Our target is GldD, a gliding motility lipoprotein from Flavobacteriaceae: MKQITKIAFLLFTSALFLTSCTKEAKPKPDSLLRLEYPNPVYKNFDETCAFSFQKNELSIVEQEKNCAFKINYPKLKATIYMNYKPVNGDLNKLLKDAQKLTYDHTIKADGIIEQPFVNPDNKVYGMFYEVEGDAATNVQFYATDSVKNFVVGSLYFYAKPNYDSIYPAAAYIKDDIRRIMESIQWK

Our starting design is a minibinder of 65 residues: GKSEEEIIAEVRKLVEKFSDPFINKPSVFRIVLPGDIIKYYEAFIDENGEIHIEFLREYLREDEQ

Computed backbone of the complex, before any changes:
Amino acid sequence: MKQITKIAFLLFTSALFLTSCTKEAKPKPDSLLRLEYPNPVYKNFDETCAFSFQKNELSIVEQEKNCAFKINYPKLKATIYMNYKPVNGDLNKLLKDAQKLTYDHTIKADGIIEQPFVNPDNKVYGMFYEVEGDAATNVQFYATDSVKNFVVGSLYFYAKPNYDSIYPAAAYIKDDIRRIMESIQWK
Amino acid sequence: GKSEEEIIAEVRKLVEKFSDPFINKPSVFRIVLPGDIIKYYEAFIDENGEIHIEFLREYLREDEQ
């Protein structure tokens, strides 16, 4: 129970935060990145039954049952899977299921970055996960209003895992999936 | 516009409600506010069960590198 963070752990966490603020430098020039991955233009998407969000206009939404949908990036061979579950007194179970999904598909304790997130005005509470060292870079989030709505978003690439070949697309879509999570408005 | 006091109250409610991740280690909360204002707070639960929340940094989303 008293698994308490020491001052040394606080310094460790602060160092991790500083590295999170440092943009990962790529050897490619910025002008080359703009040619391959244009600055996103975000548009409001309000055609799902439980919430609206902002998406990159280049992405294509494919509706599914039960308020689920896919957000497709055909040229990048990637899809964001958006799953919805209502909360019916089972928030803790939904939280545990989302955490289990993240850690079961990845190397635990190594290369998992967790970023809690809050949009207090929209009542969006969530967690953003980045998994490093996986053959396919995995970005996941959950978002909830804690009382009615629970959303899970997961990035998936169709190509064979090759970190050097998917890394620029993963970095580009990571910004998009974070924007999706942060722009959620519940209906 | 939320005041800092209001933001800290929201973070505290979340730490209380979702306590397990914070008992063992500090976590940095990303707070998104109107006008694309981004704030970061560090939060954890100490060995006495007390919640600690500290402001770290604020910037506009467009300035985040």

Every structure and every binding outcome here is computed, not measured.

The site centres on a target strand, E114 to N119, followed by helical P120 and D121. The binder lays its first strand alongside, with R30 and V32 making backbone hydrogen bonds to it. On one side of this pairing, binder F29 and I31 and the first helix cover a largely nonpolar patch formed by target P116, V118, P120 and Y125. On the other, binder R30 and R61 form salt bridges with E182, on a target helix that also carries R178 and R179.

## Trial 1: F44->I

We begin in the binder's second strand with F44->I, and predicted binding stays about the same. Neither phenylalanine nor isoleucine keeps in contact with the target, so the swap probably matters little to the interface. The starting design remains the running best.

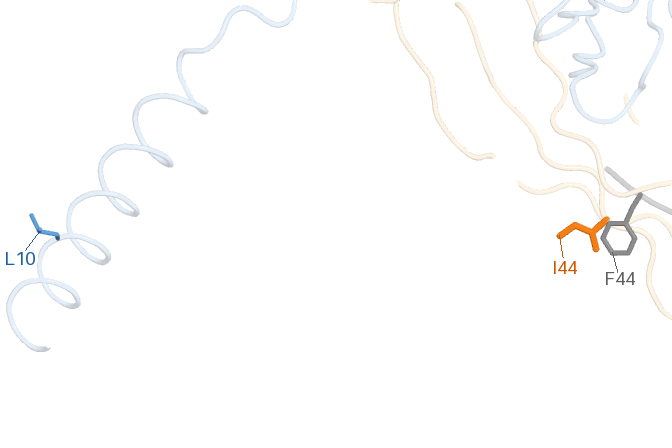
F44->I is shown with target L10, with the old side chain gray, the new one orange and the target blue. Only one of the repeated predictions is pictured each time, with dashes for its possible hydrogen bonds; some don't hold up in repeat predictions, and the text doesn't count them.

## Trial 2: P34->G

P34->G, in the binder's first strand, leaves the modelled interaction essentially unchanged. Proline rests against target D121, whereas glycine makes a backbone hydrogen bond to it. The binder shifts, and its L14 loses touch with target V118. Gains and losses may cancel, and we keep proline.

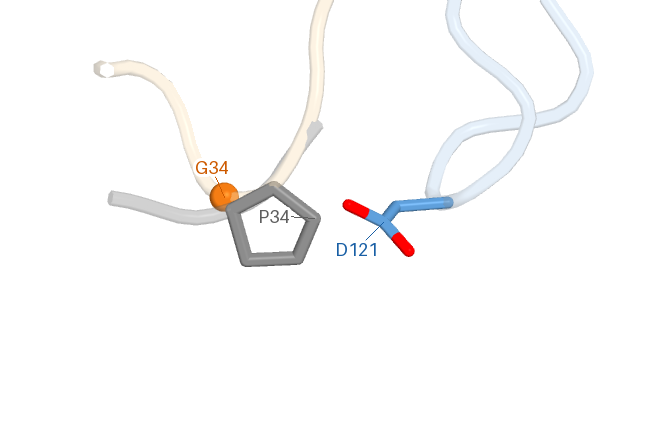
P34->G is shown beside target D121.

## Trial 3: V32->R

With V32->R, the design is predicted to bind far more weakly. Valine sits in the paired strand, touching target F117 and E182 while its backbone bonds to V118. You might expect arginine to suit that glutamate, but the binder can no longer be placed reliably. Perhaps such a long, charged side chain does not fit here.

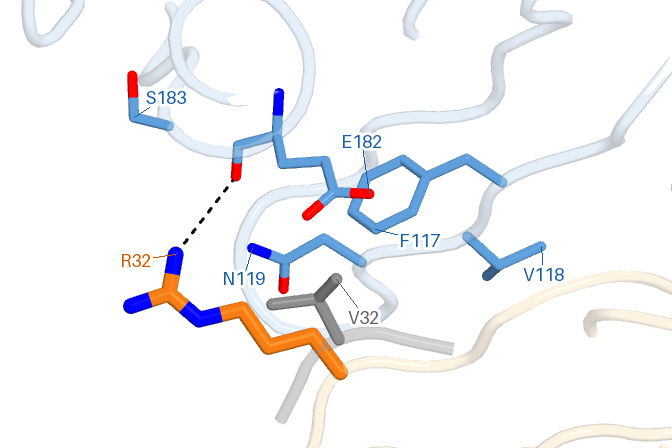
V32->R is shown among target F117, V118, N119, E182 and S183.

## Trial 4: K2->L

K2->L, in the loop at the binder's N terminus, makes the modelled interaction stronger. Lysine touches target P120 and D121 and forms a salt bridge with the aspartate, while leucine keeps only the proline contact. An exposed salt bridge often contributes little because water competes for both charges, so a nonpolar partner for the proline ring may be worth more. We carry L2 forward.

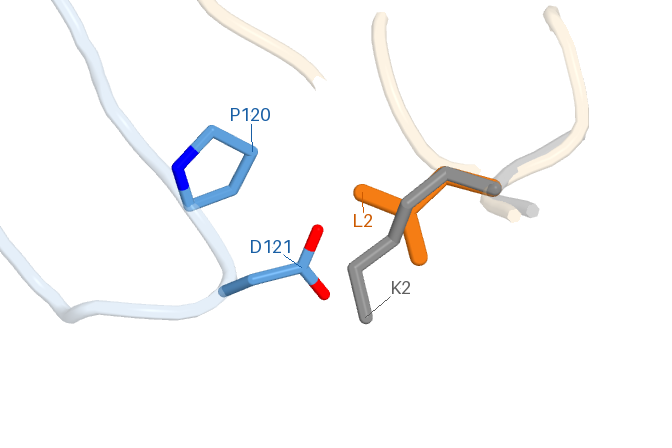
K2->L is shown with target P120 and D121.

## Trial 5: I31->V

Next comes I31->V, in the paired strand, and the design is predicted to bind much more tightly. Both side chains lie against target V118 and P120. Elsewhere, binder E10 gains a hydrogen bond to target Y125, and binder F29 reaches target F117. Valine keeps the branching that suits a strand but is one carbon smaller, which may let its neighbours settle closer. The running best now has L2 and V31.

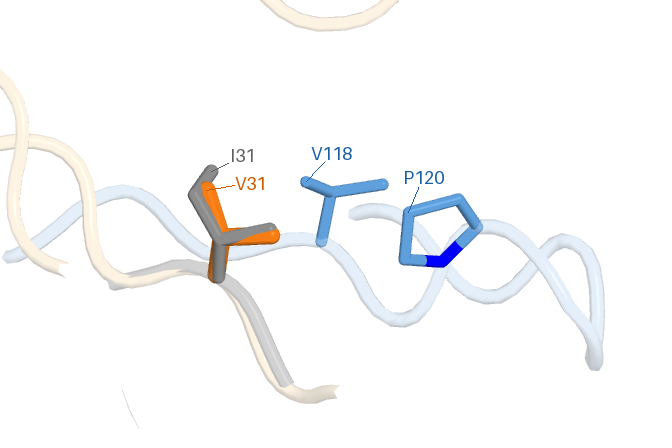
I31->V is shown against target V118 and P120.

## Trial 6: F29->L

F29->L, in the same strand, makes no appreciable difference to predicted binding. Leucine keeps the contacts with target P116 and F117 but gives up V118. Meanwhile binder L2 reaches target D121, and binder F18 meets target Y125 and T144. The aromatic ring seems dispensable, but the running best stays as it is.

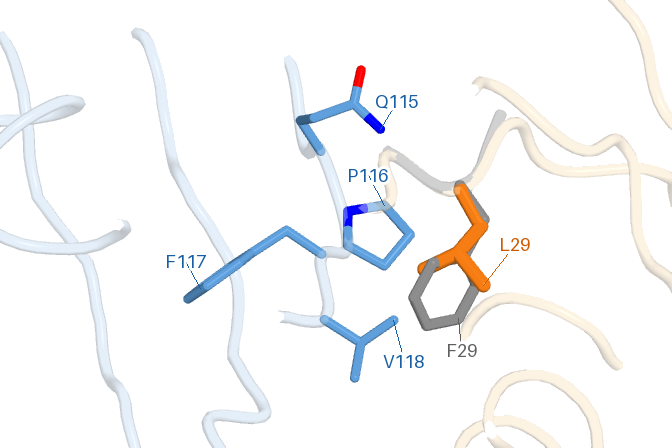
F29->L is shown along target Q115, P116, F117 and V118.

## Trial 7: L14->E

With L14->E, in the binder's first helix, the modelled interaction gets weaker. Glutamate touches target V118 and Y125, as leucine does, but binder V31 loses its contact with that valine. The likely cost is putting a charge, which prefers water, against a largely nonpolar surface. Leucine stays.

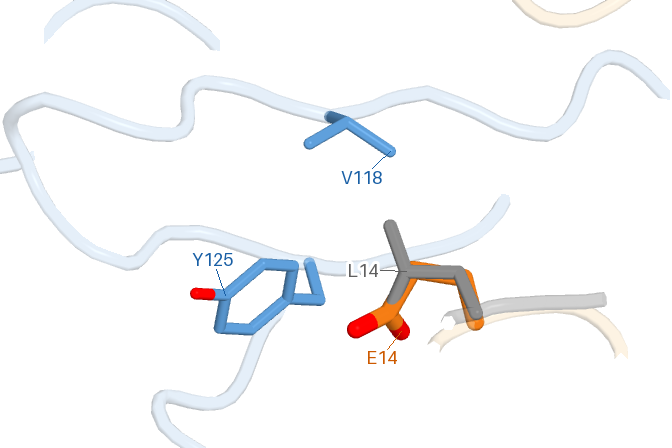
L14->E is shown facing target V118 and Y125.

## Trial 8: P34->Y

The P34->Y variant is predicted to bind more weakly. Like glycine, tyrosine replaces proline's packing against target D121 with a backbone hydrogen bond. Binder E10 gains a salt bridge to target K123 and binder V32 meets target F117, but binder F29 and R30 both lose F117, and F29 also loses target V118. Since glycine is tolerated, tyrosine's bulk is a likelier cause than the removal of proline.

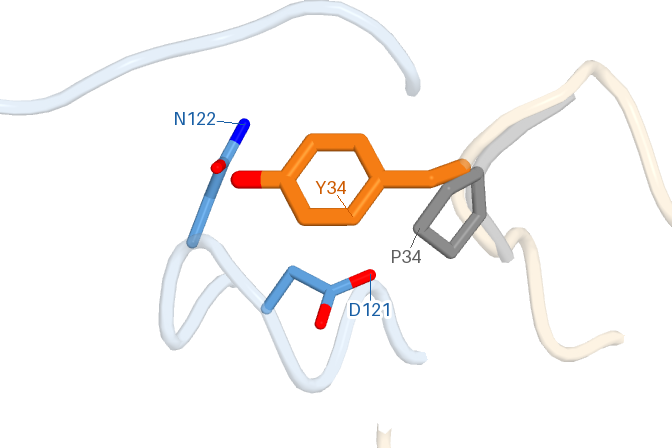
P34->Y is shown near target D121 and N122.

## Trial 9: V32->Y

V32->Y makes the modelled interaction much weaker. Tyrosine preserves valine's backbone bond to target V118 and its contacts with N119 and E182, and adds F117. But the binder moves: its L14 leaves target V118, its F29 leaves target F117, and its R30 stops packing against target E182. The ring seems to find room at its neighbours' expense.

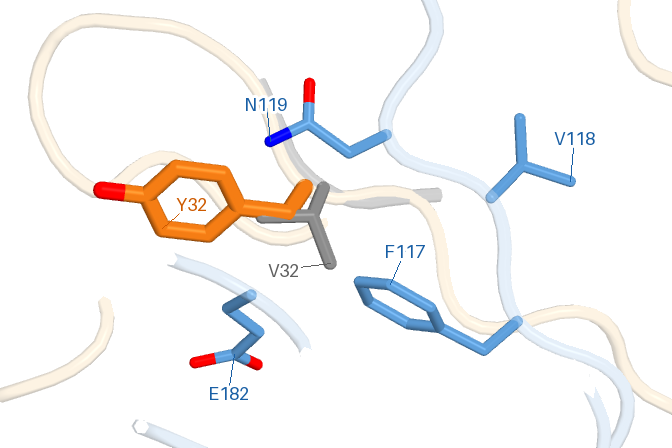
V32->Y is shown with target F117, V118, N119 and E182.

## Trial 10: E10->F

Back in the first helix, E10->F gives a design predicted to bind more weakly. Glutamate touches target P120 and hydrogen bonds to Y125. Phenylalanine touches both but cannot make that bond. Binder F22 also loses target P116, and binder F29 loses target F117 and V118, so the ring may disturb the fit further along.

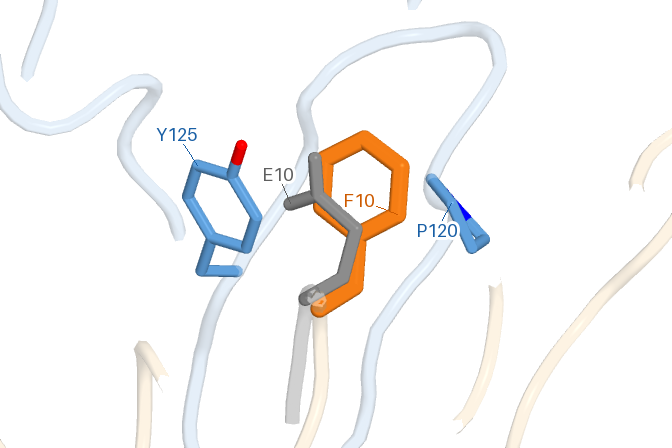
E10->F is shown beside target P120 and Y125.

## Trial 11: V31->L

With V31->L, the modelled interaction gets far weaker. Leucine meets the same target residues, V118 and P120, so the contacts do not explain the drop. Valine ranks above both isoleucine and leucine here, which suggests a tight space that suits the smaller side chain. We keep V31.

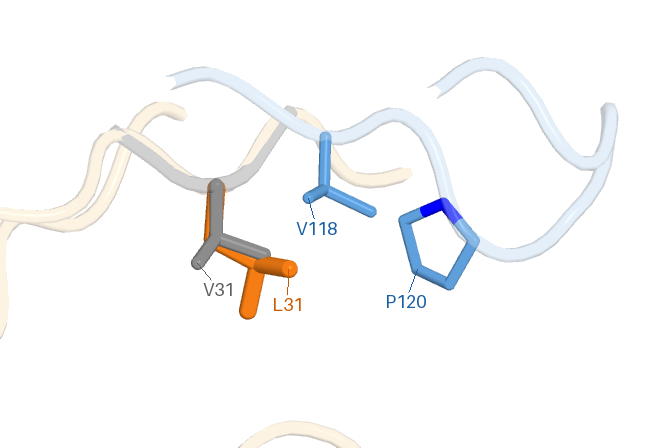
V31->L is shown against target V118 and P120.

## Trial 12: V32->S

The design with V32->S is predicted to bind more weakly. Serine keeps the backbone bond to target V118 and the contact with N119, trading E182 for F117. The binder repositions, its F22 reaching target M127 while its F29 and V31 come away from target V118. Taken with arginine and tyrosine, this suggests that the position needs a side chain both compact and nonpolar.

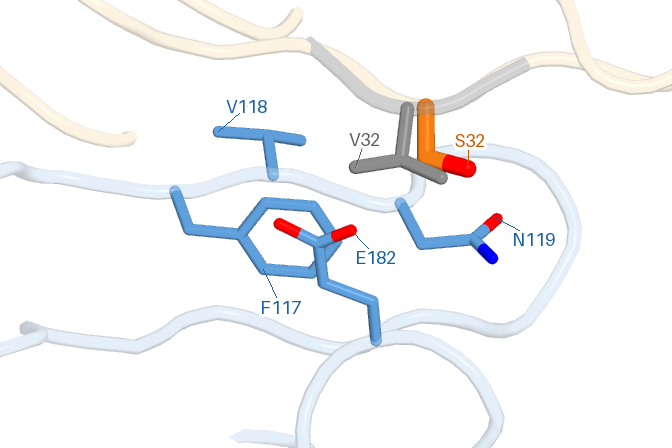
V32->S is shown with target F117, V118, N119 and E182.

## Trial 13: R30->W

R30->W, in the paired strand, weakens the modelled interaction greatly. Arginine lies along target Q115, F117 and E182 and forms a salt bridge with that glutamate, despite the nearby positive charge of target R178. Tryptophan keeps the backbone bonds, hydrogen bonds to E182 and reaches target F128, R178 and M181, but the salt bridge goes and the binder shifts. Broader contact apparently cannot replace the charge pair.

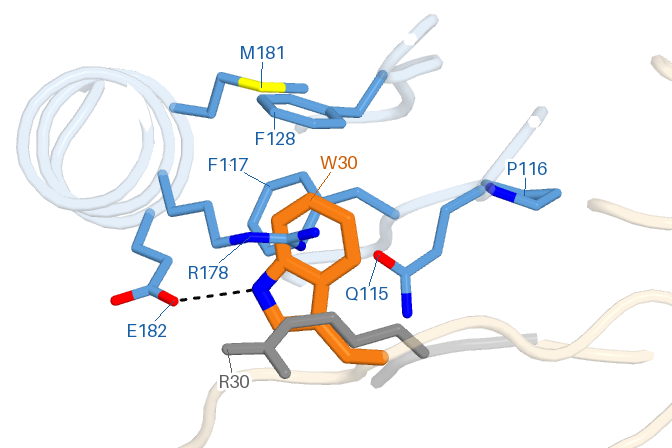
R30->W is shown among target Q115, P116, F117, F128, R178, M181 and E182.

## Trial 14: L2->K

L2->K restores the starting residue, and the design is predicted to bind more weakly. The salt bridge with target D121 returns, while binder F29 loses target F117 and V118. So the preference for leucine beside target P120 holds with either isoleucine or valine at binder position 31.

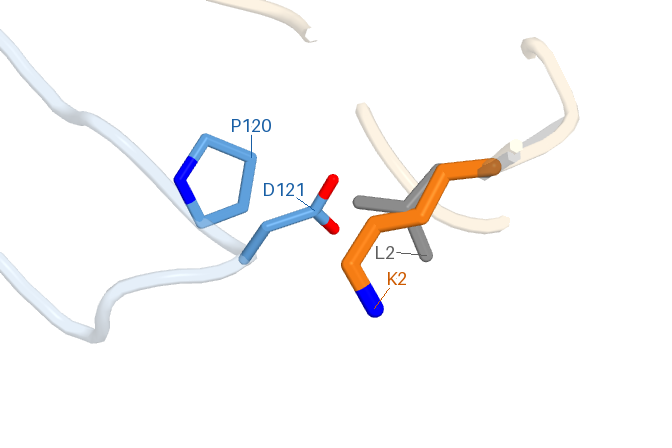
L2->K is shown with target P120 and D121.

## Trial 15: E10->D

With E10->D, the modelled interaction gets weaker. Aspartate has the same charge on a shorter side chain, and it only grazes target P120 and misses the hydrogen bond to Y125. Binder F29 again loses target F117 and V118. The binder may be holding a charge near the interface without giving it a partner.

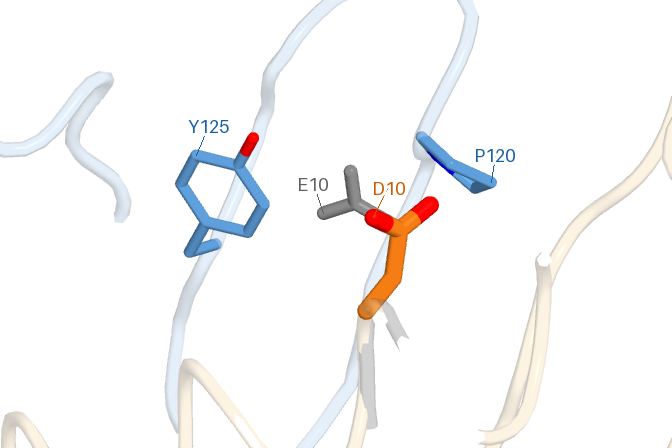
E10->D is shown near target P120 and Y125.

## Trial 16: R30->A

The R30->A variant is predicted to bind far more weakly. No reliable arrangement of the complex emerges, so we have no new contacts to read. Alanine offers neither arginine's reach across target Q115 and F117 nor its charge for target E182. Both a small and a large neutral replacement fare badly, which points to the salt bridge.

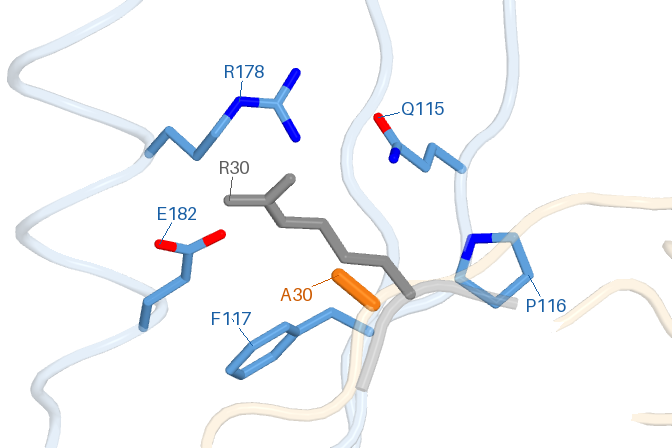
R30->A is shown with target Q115, P116, F117, R178 and E182.

## Trial 17: F29->V

F29->V makes the modelled interaction stronger. Phenylalanine touches target P116, F117 and V118, and valine only P116. As the binder shifts, its L2 reaches target D121 and its E10 forms a salt bridge with target K123. Against that, binder K13 nears the same positive charge, binder L14 loses target V118, and binder V32 loses target N119. The contacts give no clear explanation, though valine's preference for strands may help. V29 joins the running best.

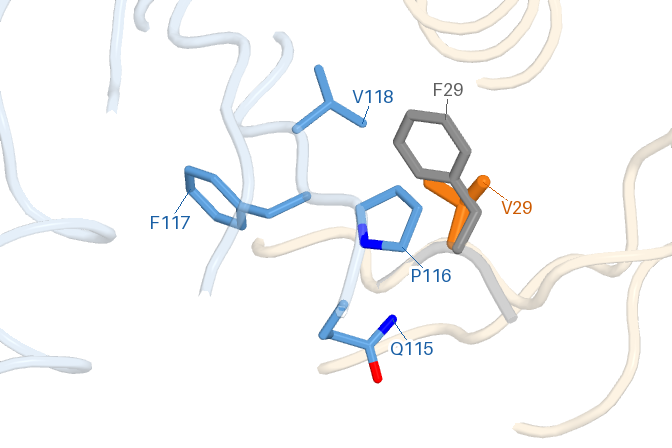
F29->V is shown along target Q115, P116, F117 and V118.

## Trial 18: E10->G

E10->G leaves predicted binding about level. Glycine gives up the salt bridge to target K123 and the hydrogen bond to Y125, and merely brushes target V118 and Y125. Binder K17 loses its hydrogen bond to target S146, but binder K13 moves clear of target K123 and onto Y125, which may compensate. Glutamate's bonds thus appear dispensable in this design, although phenylalanine and aspartate are tested only alongside binder F29. We keep E10.

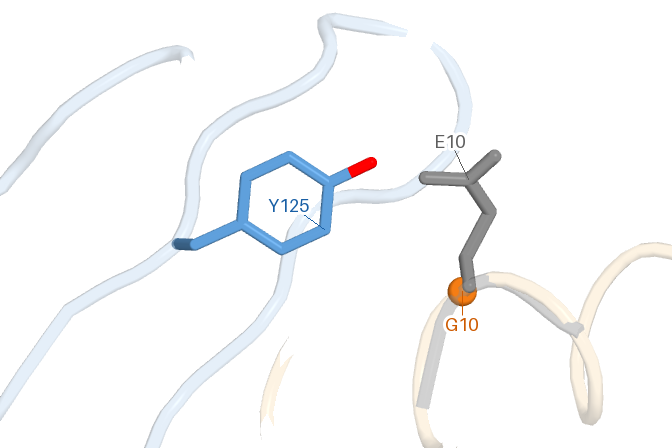
E10->G is shown with target Y125, the old binder overlaid on the new pose.

## The overall best and what the target wants

The overall best carries K2->L/F29->V/I31->V and is predicted to bind far more tightly than the start, with a confidently modelled interface: GLSEEEIIAEVRKLVEKFSDPFINKPSVVRVVLPGDIIKYYEAFIDENGEIHIEFLREYLREDEQ

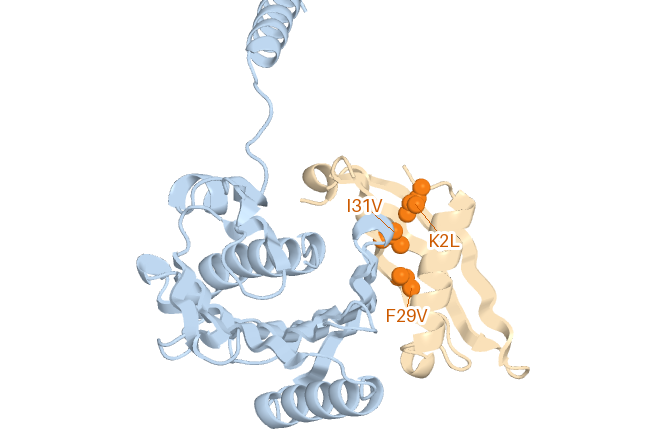
The whole final complex is shown with the target pale blue, the binder pale orange and the side chains that differ from the start as orange spheres.

So what does GldD want? The predictions favor a binder strand whose positions 30 and 32 pair with the backbone at target P116 and V118. They favor arginine at 30, facing target E182, and valine at 29, 31 and 32. Position 31 is especially sensitive, with just one extra carbon carrying a large penalty.

Around that strand, they favor leucine at binder position 2 against target P120, and leucine over glutamate at 14 against target Y125. Binder position 34 accepts proline or glycine, and position 10 accepts glutamate or, at least alongside V29, glycine.

They argue against replacing binder R30 with a neutral residue, against bulky or polar side chains at 32, against tyrosine at 34, and against phenylalanine or aspartate at 10. In these models, a side chain that touches more of the target often does worse than a compact one that seems to let the rest of the interface fit.